The target was a JAB domain-containing protein from Polyangium.

Target sequence: MTCSADVAAWAHPRLGHLAHEEMHIIALSGQNEFRGARMIARGGLHALAVRTSDILRAALELAASGFVLVHNHPGGDHNPSLEDVKLTVRVQGIADLIGMPLVDHIIVTASGRFSSFVVDEWVRRATQEQ

Starting binder sequence: SSNILEAFRDLNEDMDEFDKSEKRKIMKIMEKQIAALKELKDESKNNPKGSEEFQKELDTVIDILEFLVSKFRKSVEAQN

Backbone model:
Amino acid sequence: MTCSADVAAWAHPRLGHLAHEEMHIIALSGQNEFRGARMIARGGLHALAVRTSDILRAALELAASGFVLVHNHPGGDHNPSLEDVKLTVRVQGIADLIGMPLVDHIIVTASGRFSSFVVDEWVRRATQEQ
Amino acid sequence: SSNILEAFRDLNEDMDEFDKSEKRKIMKIMEKQIAALKELKDESKNNPKGSEEFQKELDTVIDILEFLVSKFRKSVEAQN
Repeated sequence: MTCSADVAAWAHPRLGHLAHEEMHIIALSGQNEFRGARMIARGGLHALAVRTSDILRAALELAASGFVLVHNHPGGDHNPSLEDVKLTVRVQGIADLIGMPLVDHIIVTASGRFSSFVVDEWVRRATQEQ
Repeated sequence: SSNILEAFRDLNEDMDEFDKSEKRKIMKIMEKQIAALKELKDESKNNPKGSEEFQKELDTVIDILEFLVSKFRKSVEAQN
């Protein structure tokens, strides 16, 4: 998996049409090779309850050198919520400190539209839209 | 640097959410990061245009990681 579109293509058939939100982690090798994936959170139609420790635990269990987060929005809006941005920034900080990078966070939808934390610059856009 | 301090605080506060085996894995990852940063610091000393600010920033991150490793180690030992 080498780009956001690769992750979205993996996630869309698995998550895109779900009626509830699910968050999965994709573990990567030091060469960005797929090592495995795991569901780390499953929520109701409106929100996921996930903690950074749950994310890190799953990454450790999969022996990740780096990882990607992916989840769906059942309502069809591929844009991140403010809470999506806050969670991602917090996880990124811890991941960077310990040297196990969060490579990206991808949101998928039923239509196939997706958003990437990195490519779609979630932090910058959130700051500018306020 | 403020991002590093927030990450430190978060990891420090979440330490007890990990079991003994997980703490050991986190320690090993942090130890590898420390070694990598020390190597980078040594390489920067061989560059005549190396920044003292950059080296001080590396020292700060290394100190934080060494503190966390020590704290995780004590937590693991307390569980024996």

All structures and binding outcomes here were computed predictions, and none was tested by experiment.

The first design made the binder changes p.Ala7Leu and p.Phe8Leu, which were predicted to hurt binding severely. In helix 1, Ala7 had rested against the target's Gly93, Ile94 and Leu97, while Phe8 only grazed Leu97. The variant could not be placed reliably on the target. Alanine opposite glycine lets two helices approach closely, so leucine may have been too bulky there, although the pair was not separated. The starting design remained the incumbent.

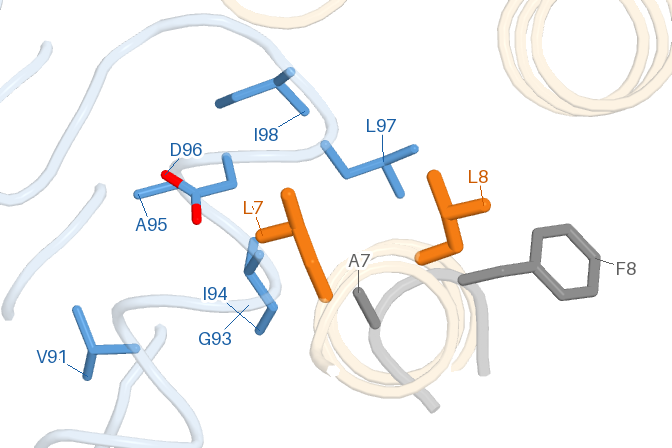
The p.Ala7Leu and p.Phe8Leu changes are overlaid on the earlier pose, with old side chains gray, new ones orange, and target residues, including Gly93, Ile94 and Leu97, blue. These views use one predicted model apiece and draw its polar contacts as dashes; the text follows the consensus of the predictions, so the two can differ.

Applied to this binder, p.Ile64Thr and p.Leu65Trp yielded a much looser predicted binder of the target. Both original helix 3 residues had packed against the target's Leu97, and no convincing complex emerged without them. Threonine offers less nonpolar surface and tryptophan needs much more room, so either could have spoiled the fit.

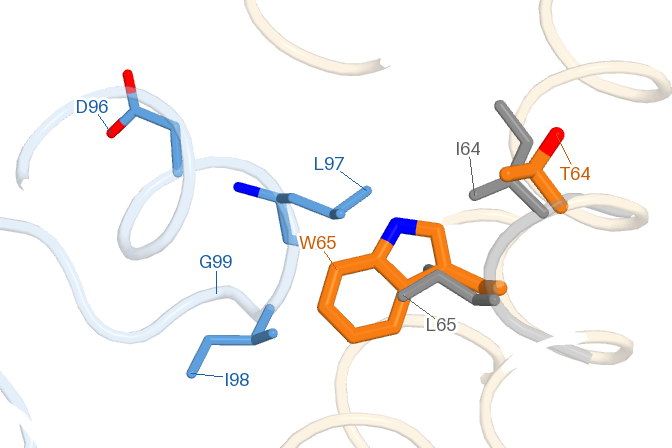
The p.Ile64Thr and p.Leu65Trp changes are superimposed on the earlier pose beside target Asp96, Leu97 and Ile98.

Following p.Glu17Asp, the modelled complex was more stable, and this design became the incumbent. Like the glutamate, Asp17 in helix 1 formed a salt bridge with the target's Arg51, hydrogen-bonded to and packed against Ser53, and made a backbone hydrogen bond with Arg57. Elsewhere, binder Ala7 lost touch with target Ile94. These contacts did not explain the gain, though a shorter side chain may give up less freedom on binding.

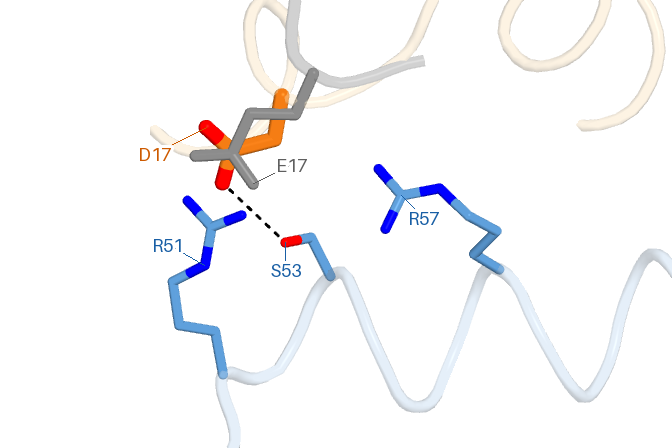
The p.Glu17Asp change is shown with target Arg51, Ser53 and Arg57.

The p.Leu11Phe and p.Asp14Arg changes greatly hurt predicted binding. In helix 1, Leu11 had touched target Ile94, and Asp14 had formed a salt bridge with target Arg90. The new design had no dependable binding position. Placing a long, positive side chain near that arginine was a plausible cause, but this design could not apportion the blame.

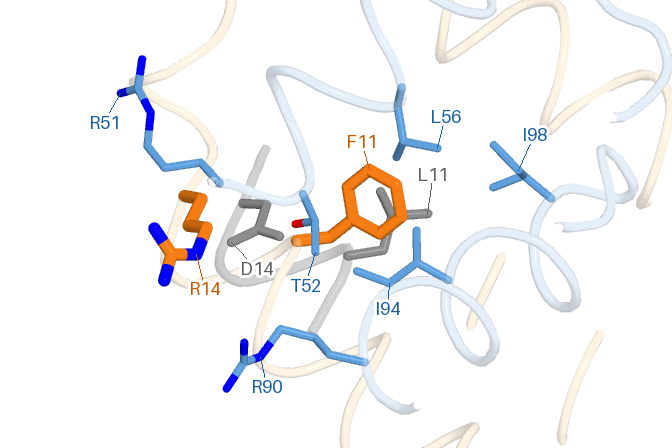
The p.Leu11Phe and p.Asp14Arg changes appear with target Thr52, Leu56, Arg90 and Ile94.

Introducing p.Leu11Ala and p.Phe18Tyr yielded a binder expected to hold the target far more loosely. Binder Leu11 had met target Ile94, while Phe18, in the loop after helix 1, had lain against target Ser53 and Leu56. No clear docking arrangement survived. Alanine removed nonpolar bulk and tyrosine added a hydroxyl that might have been awkward to bury.

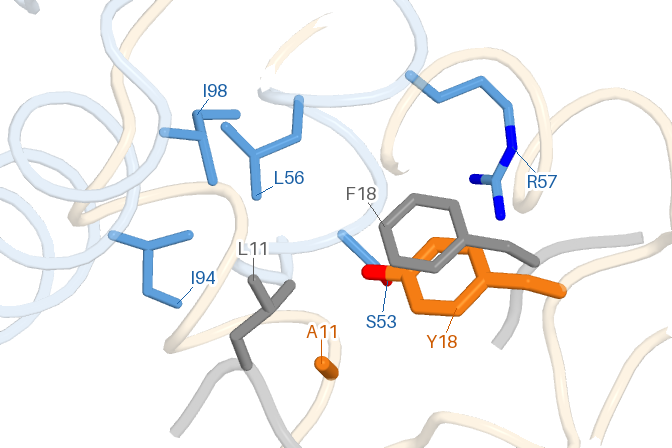
The p.Leu11Ala and p.Phe18Tyr changes are overlaid on the earlier pose near target Ser53, Leu56 and Ile94.

Following p.Asp10Phe, the computed complex was less stable. Asp10 in helix 1 had packed against the target's Arg90 and Ile94 and paired with the arginine's charge. The ring instead touched target Thr52, Ser53, Leu56 and Ile94. Binder Ala7 regained Ile94, but binder Asp14 also lost its bridge to Arg90. The broader packing apparently did not repay the cost of replacing a small polar residue.

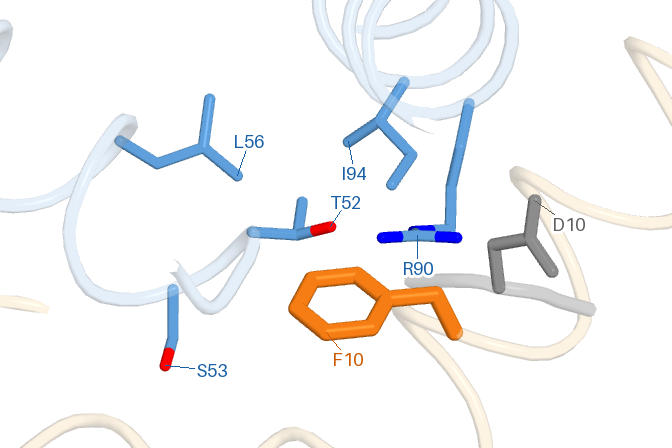
The p.Asp10Phe change is shown among target Thr52, Ser53, Leu56, Arg90 and Ile94.

The p.Asp10Glu and p.Met30Ile changes were predicted to hurt binding badly. Glu10 kept the salt bridge to target Arg90 and the contact with Ile94, and added a hydrogen bond to Thr52. In helix 2, Ile30 met target Ile98 as methionine had. Binder Asp14 traded its Arg90 bridge for contact with target Ser53, and binder Ala7 regained Ile94. These modest shifts did not account for so large a loss.

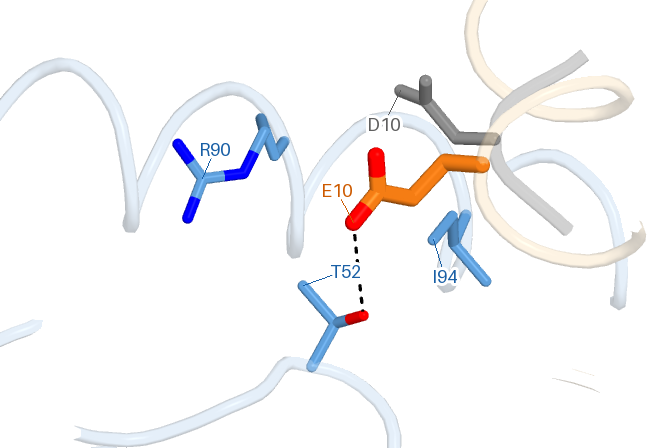
The p.Asp10Glu change appears beside target Thr52, Arg90 and Ile94.

Applied together, p.Leu11Phe and p.Met30Ile yielded a binder predicted to be about equivalent to the incumbent, which was retained. Phe11 reached the target's Leu56 and Ile98 as well as Ile94, Ile30 stayed against Ile98, and binder Asp10 gained a backbone hydrogen bond with target Arg90. Tolerance of this pair cast suspicion on their earlier partners, p.Asp14Arg and p.Asp10Glu, although the present changes might have compensated for each other.

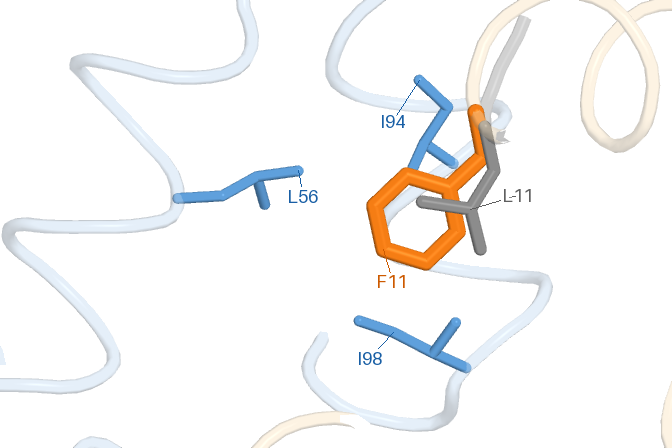
The p.Leu11Phe change is shown with target Leu56, Ile94 and Ile98.

Following p.Leu11Ala alone, the predicted complex was far less stable. With the leucine that had covered target Ile94 cut back to a methyl group, the binder found no reliable placement. Position 11 therefore seemed to need a large hydrophobic side chain. This change was also enough to explain the earlier loss alongside p.Phe18Tyr, leaving the tyrosine's effect unknown.

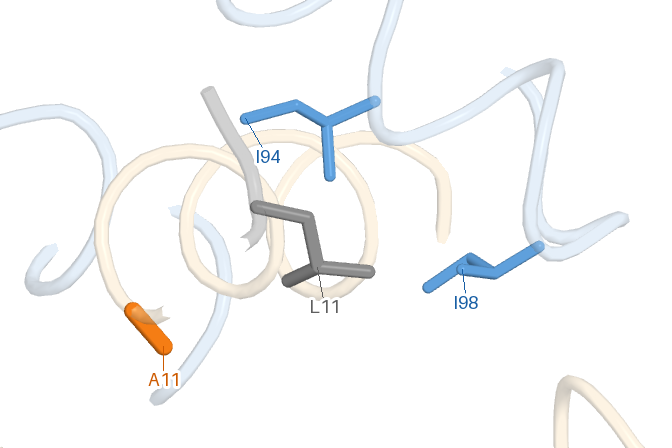
The p.Leu11Ala change is superimposed on the earlier pose beside target Ile94 and Ile98.

The p.Ala7Glu and p.Met30Arg changes sharply hurt modelled binding. Binder Ala7 had sat against target Gly93 and Leu97, and binder Met30 against target Ile98. Afterward, the binding geometry was uncertain. Both changes brought a charge to a nonpolar surface, where shedding its surrounding water would probably be costly.

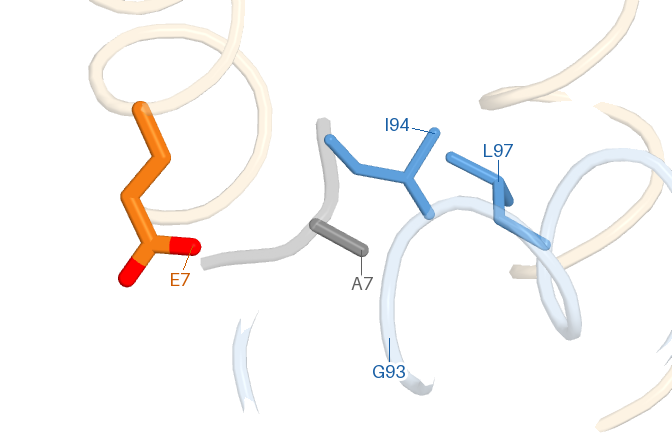
The p.Ala7Glu change is overlaid on the earlier pose near target Gly93, Ile94 and Leu97.

Applied to the incumbent, p.Phe18Pro and p.Glu22Asn yielded a far looser predicted binder, with no well-defined position on the target. Phe18 had covered target Ser53 and Leu56. Glu22 in helix 2 had packed against and formed a salt bridge with target Arg57, despite lying near the like-charged Glu61. Proline removed the ring and restricted the loop, while asparagine removed the charge, and either could have outweighed any relief from repulsion.

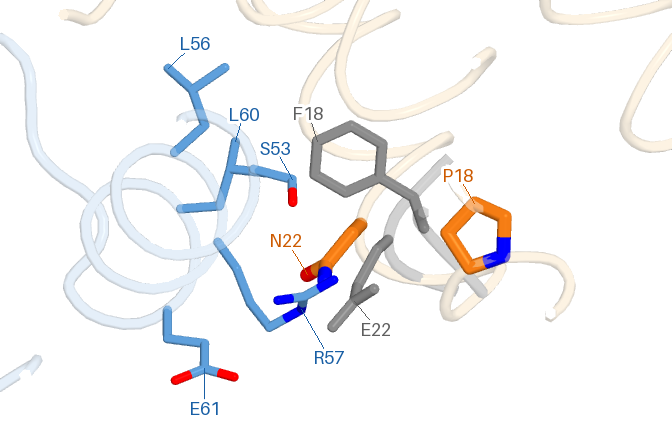
The p.Phe18Pro and p.Glu22Asn changes are set on the earlier pose with target Ser53, Leu56, Arg57 and Glu61.

Following p.Gln33Thr, the complex was computed to be much less stable. Gln33 in helix 2 had reached the target's Ile98 and Gly99, where a helix gives way to a loop. The variant could not be docked with confidence. Threonine, shorter and branched near the backbone, probably lacked that reach and may have suited the binder helix less well.

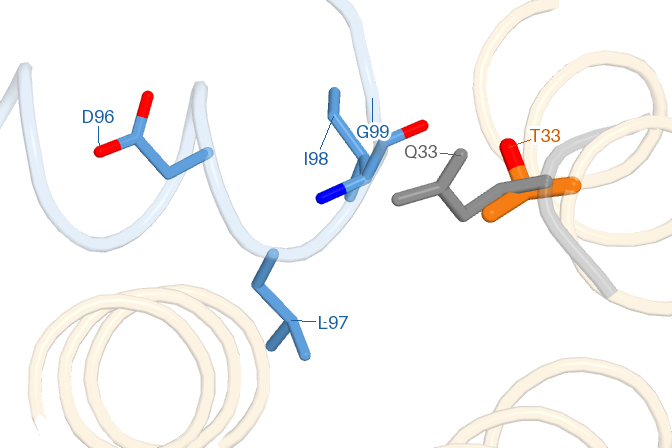
The p.Gln33Thr change is overlaid on the earlier pose beside target Asp96, Leu97, Ile98 and Gly99.

The p.Asp14Asn and p.Ile29Val changes helped predicted binding, and both joined p.Glu17Asp in the incumbent. Asn14 gave up the bridge to target Arg90 and made no lasting contact, whereas Val29 in helix 2 kept target Ile98 and added Met100. Binder Ala7 regained target Ile94, binder Lys25 met target Leu60, and binder Asp10 exchanged packing against target Arg90 for a hydrogen bond to Thr52. The binder may have settled a little differently, but neither change could be credited alone. The salt bridge from position 14 was dispensable in this setting.

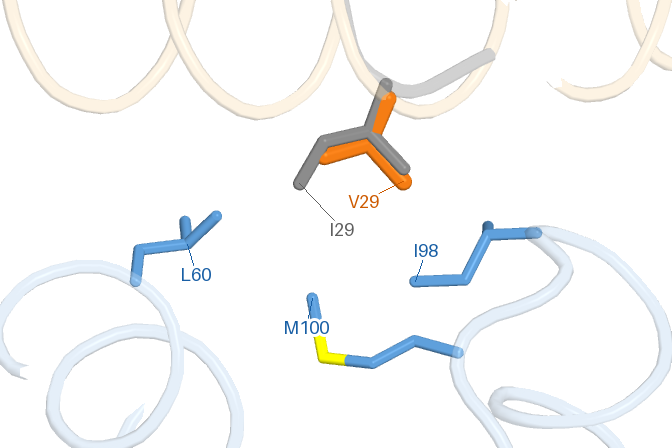
The p.Ile29Val change is shown with target Leu60, Ile98 and Met100.

Applied to this new incumbent, p.Phe18Ala yielded a much looser binder in the prediction. Removing the ring that had rested on the target's Ser53 and Leu56 left no trustworthy bound arrangement. As a single change, it suggested that this loop residue was a hydrophobic anchor for which a methyl group could not substitute.

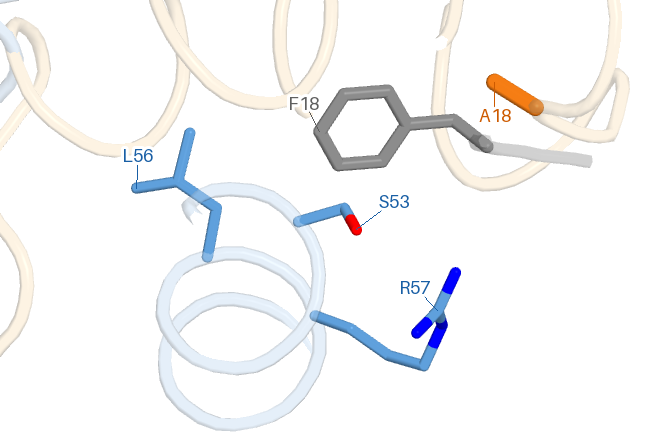
The p.Phe18Ala change is superimposed on the earlier pose near target Ser53, Leu56 and Arg57.

Following p.Asp17Asn and p.Gln33Ala, the modelled complex was far less stable and its geometry unresolved. Binder Asp17 had hydrogen-bonded with target Ser53 and, through a backbone interaction, Arg57. Binder Gln33 had by now added a hydrogen bond to the backbone of target Asp96 to its packing on Ile98 and Gly99. Losing either the negative charge near the target's arginines or the long amide could have been responsible.

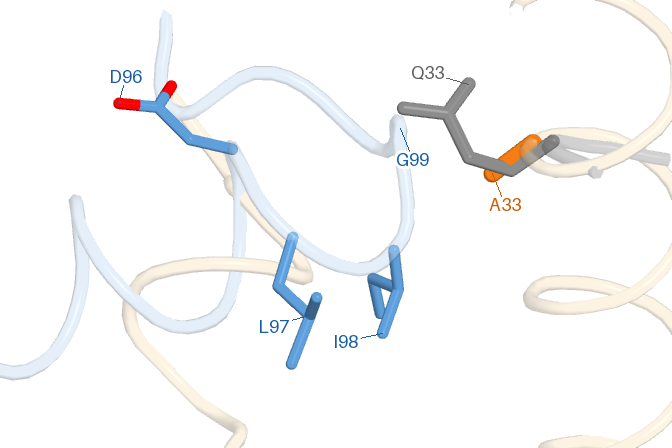
The p.Gln33Ala change is set on the earlier pose with target Asp96, Leu97, Ile98 and Gly99.

The p.Asp10Ser and p.Asp17Leu changes hurt computed binding severely. Asp10 had hydrogen-bonded to target Thr52 and packed against it and Ile94, while Asp17 had engaged target Ser53 and Arg57. No credible binding mode remained. Both negative charges were gone and leucine's side chain could not hydrogen-bond, which probably suited this polar, arginine-bearing region poorly.

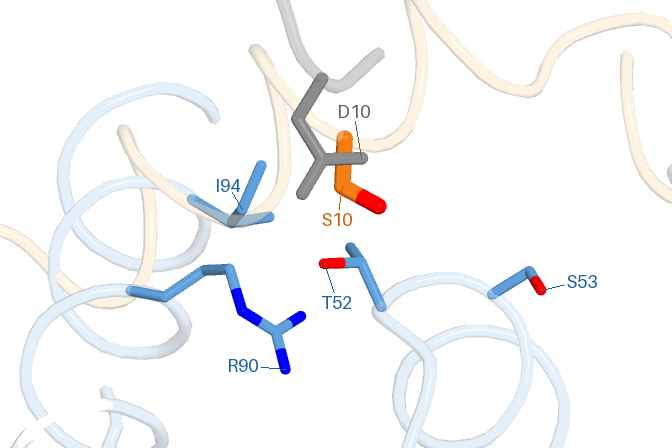
The p.Asp10Ser change is overlaid on the earlier pose beside target Thr52, Ser53, Arg90 and Ile94.

On its own, p.Asp10Leu yielded a binder predicted to be far looser, with no secure placement. Leucine branches like aspartate and might still have touched target Ile94, but it could neither accept the hydrogen bond from Thr52 nor complement the nearby Arg90. Together with the phenylalanine, glutamate and serine designs, this suggested that both charge and length mattered at position 10.

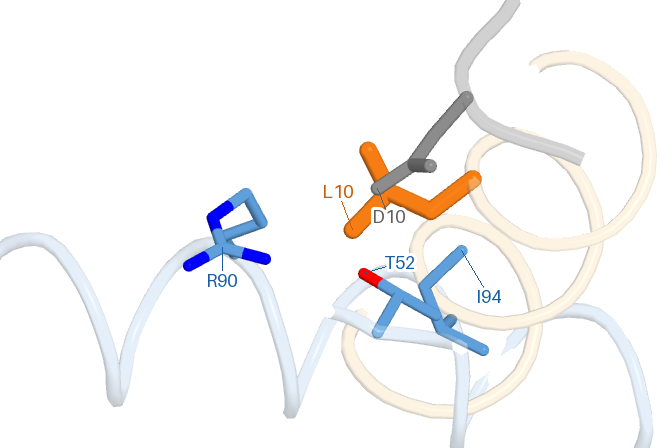
The p.Asp10Leu change is superimposed on the earlier pose near target Thr52, Arg90 and Ile94.

Following p.Ala36Arg and p.Val61Lys, the predicted complex was more stable, and both changes were kept. Position 36 in helix 2 made no persistent target contact before or after. In helix 3, Val61 had only brushed target Leu97, whereas the longer, positive Lys61 formed a salt bridge with target Asp96. Binder Gln33 also gained a hydrogen bond to the backbone of target Leu97. The new charge pair offered a plausible explanation, although an indirect contribution from Arg36 could not be excluded.

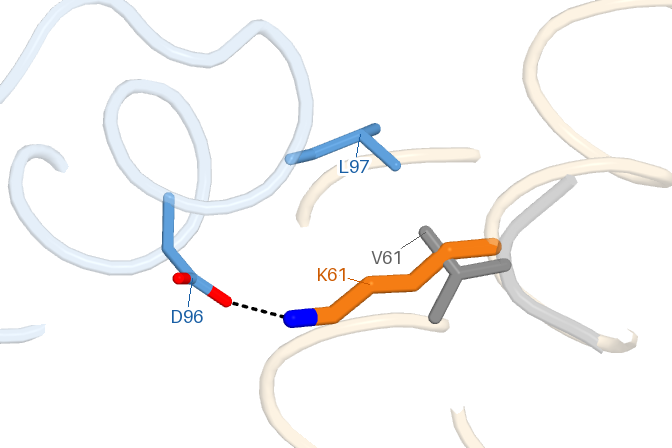
The p.Val61Lys change is shown with target Asp96 and Leu97.

This design was the best overall and was predicted to bind far better than the starting binder. It carried p.Asp14Asn, p.Glu17Asp, p.Ile29Val, p.Ala36Arg and p.Val61Lys.

Final binder sequence: SSNILEAFRDLNENMDDFDKSEKRKIMKVMEKQIARLKELKDESKNNPKGSEEFQKELDTKIDILEFLVSKFRKSVEAQN

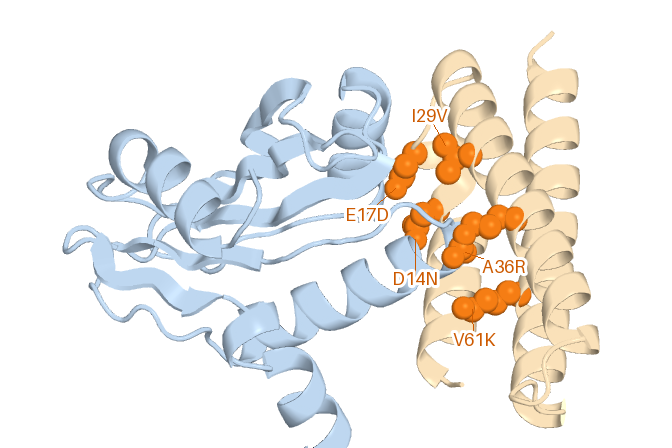
The whole final complex is shown with the target pale blue, the binder pale orange, and side chains that differ from the start as orange spheres.

For this target, the predictions favored a nonpolar binder face covering Leu56, Leu60, Ile94, Leu97, Ile98 and Met100. On the binder, that meant a small residue at 7, a large hydrophobic one at 11 and phenylalanine at 18, supported by Ile4, Ile26, Val29, Met30, Ile64 and Leu65. Around that face they favored well-fitted polar groups: Asp10 for the target's Thr52 and Arg90, Asp17 for its Ser53, Glu22 for its Arg57, Gln33 for its backbone at Asp96 and Leu97, and Lys61 for the charge of Asp96. The evidence was most direct at binder positions 10, 11, 17, 18 and 33, which were changed singly.

The predictions argued against trimming binder positions 11, 18 or 33 and against making position 10 hydrophobic. Less certainly, since the changes came in pairs, they also disfavored bulk or charge at 7, arginine at 14 or 30, loss of the acids at 17 and 22, and polar or oversized residues at 64 and 65.